# Nanobody designs against the ribonuclease P protein component

The target was the ribonuclease P protein component from Bacteria candidate phyla.

Target sequence: MLKKVNRLTSKFEFNITRKYGIKHVGSFVTVYSLKPTNYIGSVKVGVVVSNRVYPKAAKRNYFKRVLRENIRNAIKEIDENKVKNLWIVVQARQEIIGRTYEEISADIIKILQKIFIAN

Starting nanobody, numbered sequentially along the chain: DVQLVESGGGLVNPGGSLRLSCAASGRPISSLGTGWFRQAPGKEREFVVAIYGSGATIDAVSLEGRFTISRDNAKNTVYLQINSLRPEDTAVYYCASAPAVSLAALLRPRRYDYWGQGTLVTVSS

Modelled complex:
């Protein structure tokens, strides 16, 4: 789904992005964006679907795949220079349950437009 | 194999509303992503709003929700409703379509295979 270079992988990266990043609240997701001091490189993205959103791991993995696919498509379509030097965490909200792939996509793409245009 | 014809442009007063139509032939619009773009004099073509084959929509954040897309599958027609018109909305408006692609791809004009001729909207200053 996401290329390795575009993945947040450590608990540290997730934690500081959520703590210090700019919070954007959508209908079905919350998105944190951070321009880390001294980070030069491709955008890195992580996704969070907690067991409080859905207790079964298989369904959480489905939502994670949906979120990653949407982020991959957005990165592909937006100007490479506008997506550099960012860490992004996309966190599912409870309201994501029962939403279609396309409804979730529209919510994410709207927020990502804001983040990438401002960057 | 797809032809698109826009209509409904014209001169309108600021604060007014206008509905543009995009009549499609060749393929059902339910099998296509359809988007609206606009081009003001001296500017690049700008994404306005799009509708995916499933009915999901996405709009340009900068346009503040004043632009709404809808469709009528029976008439094979896609509509653009423009509300609270401002002089800066003056542009040639184009509809465009493409086979099933990601919703993010619909933001980009080069991802569209078929284009209408455009319809001029003028908002008096």

All structures and binding outcomes here were computed, and none was measured.

## 1. Tyr52Ser

The binder's Tyr52, in CDR2, lay against the target's Glu102. With Tyr52Ser, predicted binding was stronger than that of the starting design, and this became the running best.

Serine formed a hydrogen bond to Glu102, while the binder's Ile58 lost contact with the target's Ile109. A small hydroxyl-bearing side chain probably suited the carboxylate better than a bulky ring.

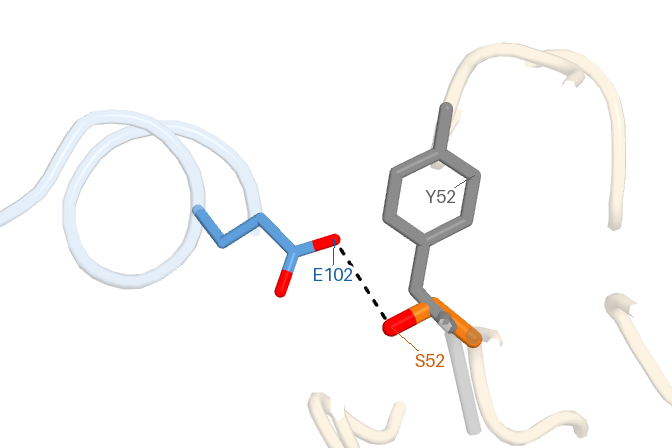
Tyr52Ser beside the target's Glu102, with the old side chain gray, the new one orange and target residues blue. In every panel, a dashed line is a polar contact in that particular model; the text counts only contacts that most of the models share.

## 2. Ser31Thr

The binder's Ser31, in CDR1, had no steady contact with the target. The replacement left the modelled complex about as stable as before and was not kept.

Threonine made no lasting contact either, so its extra methyl group presumably had nothing to act on.

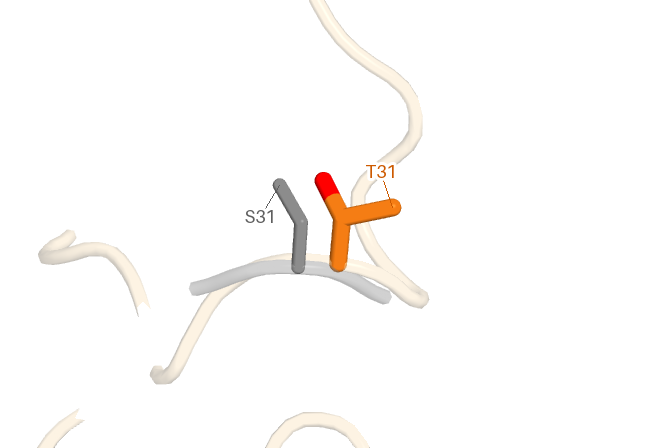
Ser31Thr, with no target residue close enough to draw.

## 3. Gly53Arg

Gly53, in the binder's CDR2, also lacked a regular partner on the target. Carrying Gly53Arg, the binder was predicted to attach about as firmly, and the running best stood.

The binder's Ala104 picked up a contact with the target's Glu77, but the arginine itself found no steady partner, which may explain why its charge added nothing.

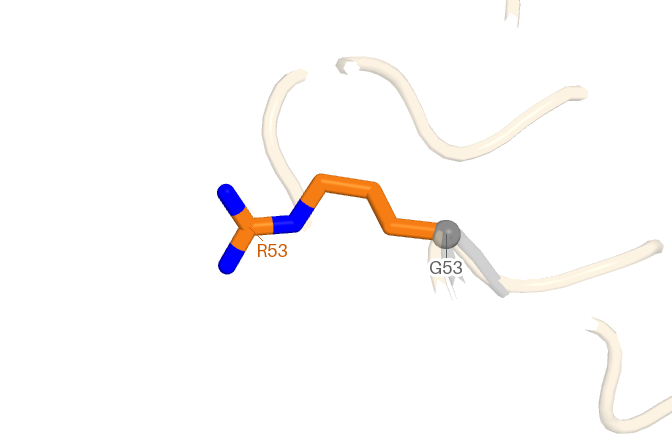
Gly53Arg, with no target residue near enough to show.

## 4. Leu107Asn

The binder's Leu107, in CDR3, rested on the target's Ile109 and Gln113. The Leu107Asn variant was predicted to bind far less strongly than the running best and was dropped.

It could not be placed reliably on the target. A polar amide was probably a poor substitute for leucine against the hydrophobic Ile109.

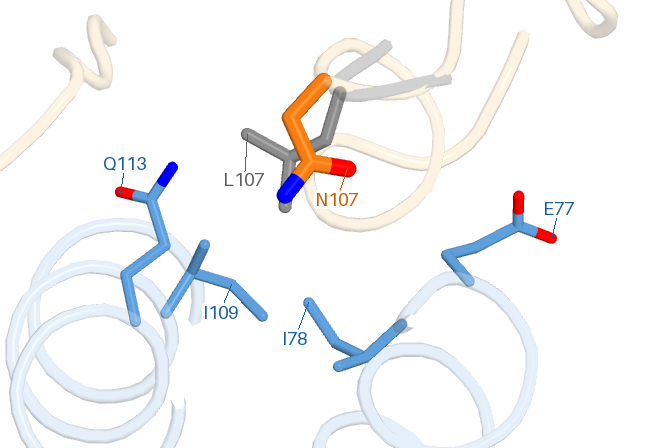
Leu107Asn with the target's Glu77, Ile78, Ile109 and Gln113.

## 5. Arg108Gly

The binder's Arg108, in CDR3, leaned on the target's Glu77 and hydrogen-bonded to its backbone. The Arg108Gly variant was expected to bind less strongly, so arginine stayed.

Glycine only grazed Glu77. Elsewhere, the binder's Ile58 regained the target's Ile109 and its Ser102 hydrogen-bonded to the target's Asn73, but its Arg111 came near the like-charged target residue Lys76. Losing arginine's reach and hydrogen bond likely outweighed the gains.

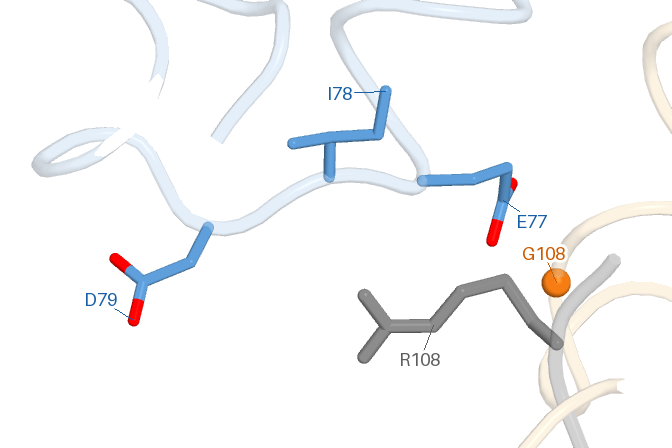
Arg108Gly with the target's Glu77, Ile78 and Asp79.

## 6. Leu103Glu

The binder's Leu103, in CDR3, sat on the target's helical residues Ser105, Ala106 and Ile109. With Leu103Glu, computed binding was much weaker than that of the running best, and the design was set aside.

No dependable binding arrangement emerged. Burying a carboxylate on this largely nonpolar patch, near the target's acidic Glu102, was probably costly.

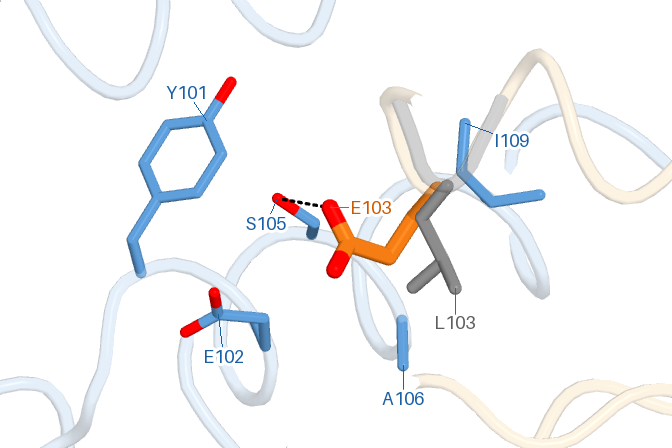
Leu103Glu with the target's Tyr101, Glu102, Ser105, Ala106 and Ile109.

## 7. Ser52Leu

The binder's Ser52 hydrogen-bonded to the target's Glu102. Replacing it with leucine destabilized the predicted complex, and serine was retained.

Leucine touched Glu102 but could not hydrogen-bond to it, the likeliest reason for the decline. Other contacts shifted both ways: for example, the binder's Ile58 gained the target's Ile109 and Lys110, while its Leu103 lost Ile109.

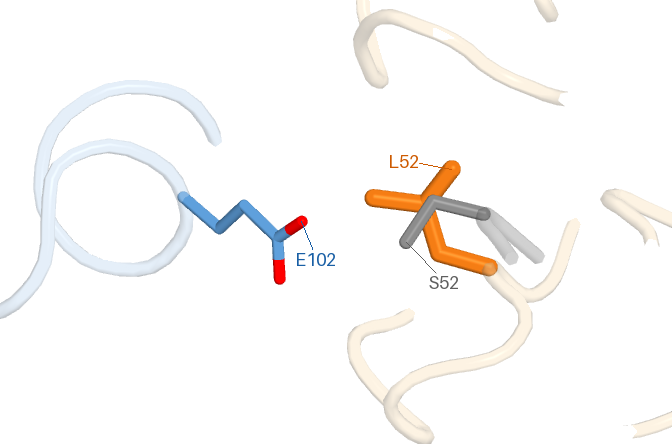
Ser52Leu beside the target's Glu102.

## 8. Ala104Gly

The binder's Ala104, in CDR3, nestled against the target's Asn73, Ala74 and Ile109. Carrying Ala104Gly, the binder was predicted to hold on about equally well, and the replacement was not adopted.

Glycine merely brushed the target's Glu77, Ile78 and Ile109. The binder's Leu103 gained the target's Glu102, while its Arg108 and Arg111 stopped resting on Glu77. The loop apparently adjusted to the missing methyl group at little net cost.

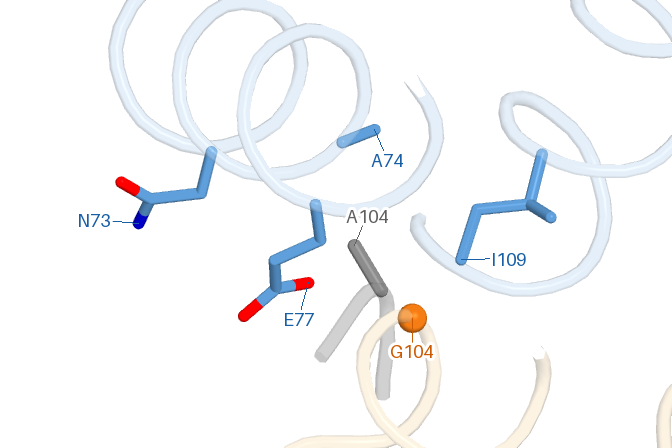
Ala104Gly with the target's Asn73, Ala74, Glu77 and Ile109.

## 9. Ala105Tyr

The binder's Ala105, in CDR3, only just reached the target's Glu77. The Ala105Tyr variant was predicted to bind more strongly than the running best and took its place.

Tyrosine lay across the target's Asn73 and Glu77. The binder's Arg110 gained a salt bridge to Glu77 and its Ile58 regained the target's Ile109, although its Arg111 approached the target's positive Lys76. The ring probably covered surface that alanine could not, with the salt bridge perhaps helping.

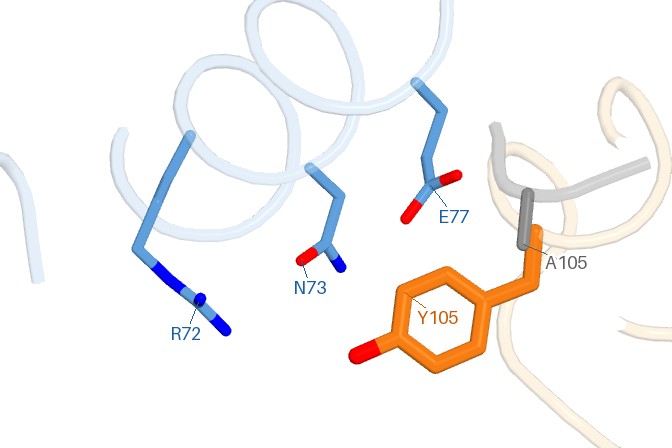
Ala105Tyr with the target's Arg72, Asn73 and Glu77.

## 10. Leu107Val

In the new running best, the binder's Leu107 pressed against the target's Ile109. The Leu107Val variant was expected to bind far less strongly and was discarded.

Its position on the target was uncertain. Valine is hydrophobic but shorter, so together with the asparagine result this suggested that the site needed both leucine's reach and its nonpolar character.

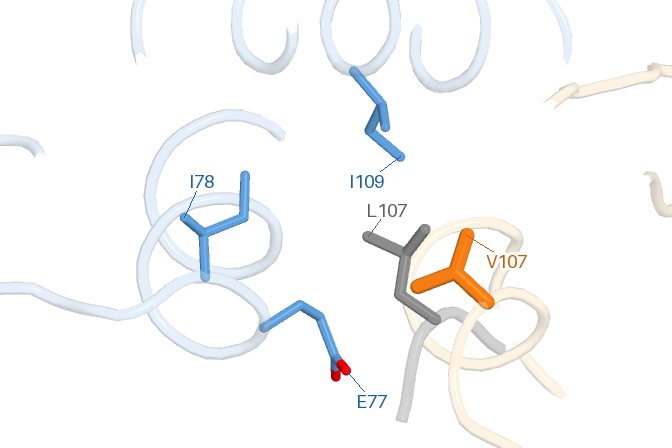
Leu107Val with the target's Glu77, Ile78 and Ile109.

## 11. Ala104Gly

Now next to Tyr105, the binder's Ala104 touched the target's Asn73, Glu77 and Ile109. With Ala104Gly in this setting, predicted binding was far weaker than that of the running best, so alanine stayed.

The model gave no trustworthy placement. The same replacement had been neutral in design 8, which differed only in having alanine at binder position 105. A loop carrying tyrosine may have depended more on Ala104's methyl group or its stiffer backbone.

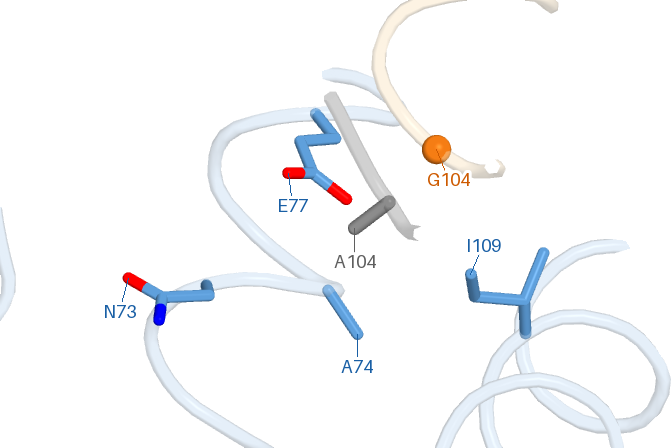
Ala104Gly in the Tyr105 binder, with the target's Asn73, Ala74, Glu77 and Ile109.

## 12. Leu103Ile

The binder's Leu103 still covered the target's Ser105, Ala106 and Ile109. Leu103Ile greatly destabilized the modelled complex and was not carried forward.

Isoleucine kept Ser105 and Ile109 but lost Ala106, as did the binder's Ile58. Branching closer to the backbone may have spoiled the fit, though these modest changes did not fully explain so large a drop.

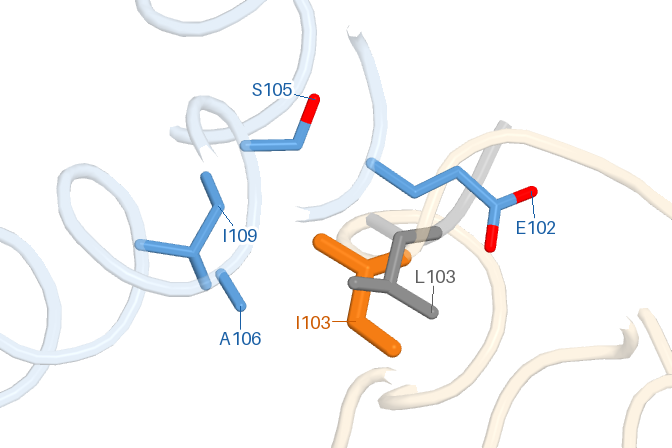
Leu103Ile with the target's Glu102, Ser105, Ala106 and Ile109.

## 13. Ser102Gly

The binder's Ser102, in CDR3, hydrogen-bonded to the target's Asn73. Carrying Ser102Gly, the binder was predicted to attach with similar firmness, leaving the running best unchanged.

Glycine made no steady contact, and the binder's Ala104 also lost Asn73. The hydrogen bond seemed to be worth little, perhaps because water could replace it.

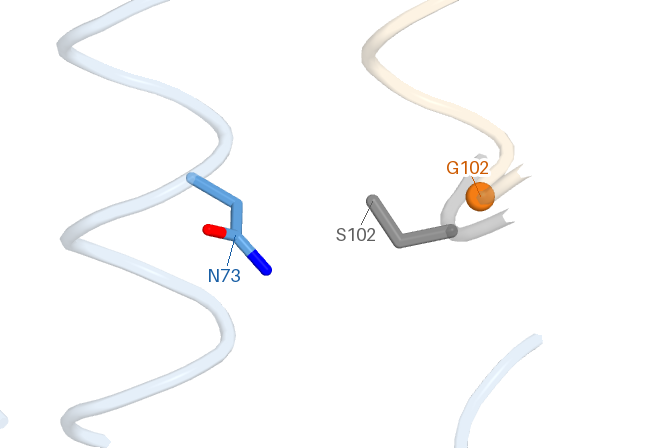
Ser102Gly beside the target's Asn73.

## 14. Ile58Trp

The binder's Ile58, in CDR2, fitted against the target's Ala106 and Ile109. The Ile58Trp variant was predicted to bind much less strongly than the running best and was dropped.

The binder had no convincing placement. The large indole ring was probably too bulky for a patch shared with the binder's Leu103.

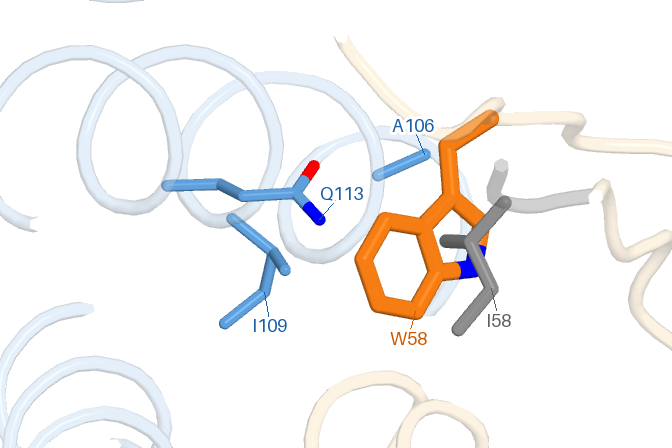
Ile58Trp with the target's Ala106, Ile109 and Gln113.

## 15. Ala56Val

The binder's Ala56, in CDR2, touched the target's Glu102. The Ala56Val variant was expected to bind more strongly and became the running best.

Valine kept the same partner, while the binder's Ala104 lost the target's Ile109 and its Tyr105 lost the target's Asn73. Valine may have covered the nonpolar stem of Glu102 more fully, but the contacts alone did not explain the gain.

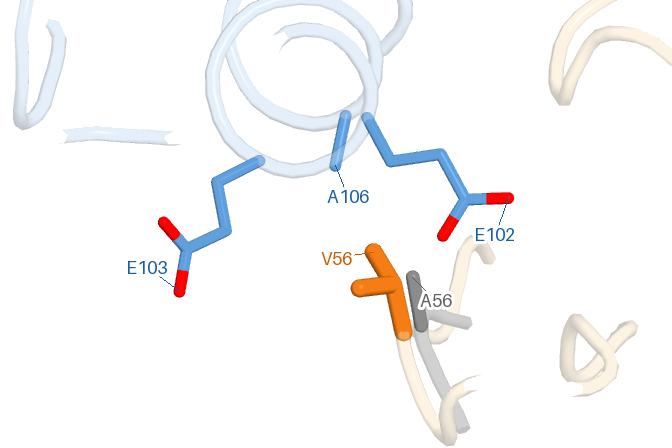
Ala56Val with the target's Glu102, Glu103 and Ala106.

## 16. Ser52Arg

The binder's Ser52 still hydrogen-bonded to the target's Glu102. With Ser52Arg, computed binding was far weaker than that of the running best, and serine was kept.

Arginine lay against Glu102 and formed a salt bridge with it. The binder's Ala104 regained the target's Ile109, but its Arg108 lost both contact and a salt bridge with the target's Glu80. Tyrosine, leucine and arginine all fared worse than serine, suggesting that bulk was unwelcome here even with a complementary charge.

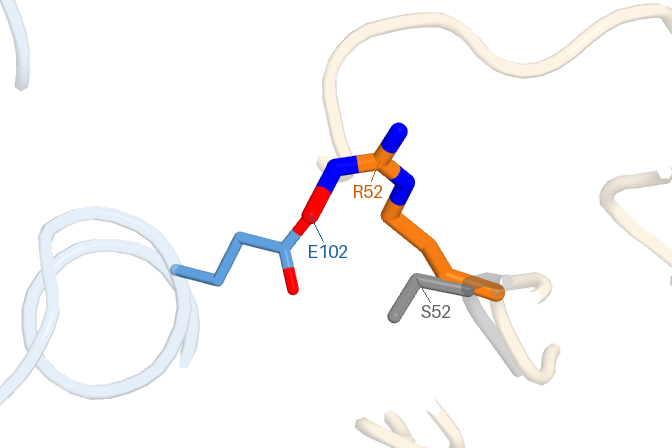
Ser52Arg beside the target's Glu102.

## The best design and what the target wants

The best design was design 15, carrying Tyr52Ser + Ala105Tyr + Ala56Val. It was predicted to bind far more strongly than the starting nanobody, with a confidently modelled interface.

Final sequence: DVQLVESGGGLVNPGGSLRLSCAASGRPISSLGTGWFRQAPGKEREFVVAISGSGVTIDAVSLEGRFTISRDNAKNTVYLQINSLRPEDTAVYYCASAPAVSLAYLLRPRRYDYWGQGTLVTVSS

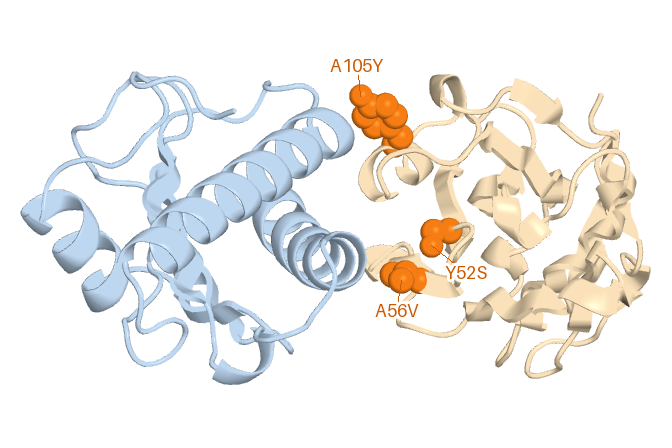
The whole final complex, with the target pale blue, the binder pale orange and side chains that differ from the start as orange spheres.

On the target's helical patch around Ala106 and Ile109, the predictions favored closely fitting aliphatic side chains: leucine at binder positions 103 and 107, and isoleucine at 58. At the target's Glu102, they favored a small hydrogen-bond donor at binder position 52 and valine over alanine at 56.

Around the target's acidic Glu77 and Glu80, they favored tyrosine at binder position 105, alanine beside it at 104, and arginine at 108. The binder's Arg110 and Arg111 added salt bridges there, its Ser54 hydrogen-bonded to Glu102, and its Asp59 and Val61 held the target's Gln113, but these were never varied. Replacements at binder positions 31, 53 and 102 made little difference.

The predictions argued against bulk at binder positions 52 and 58, polar or differently shaped substitutes for the leucines at 103 and 107, and glycine at 108, or at 104 once Tyr105 was present.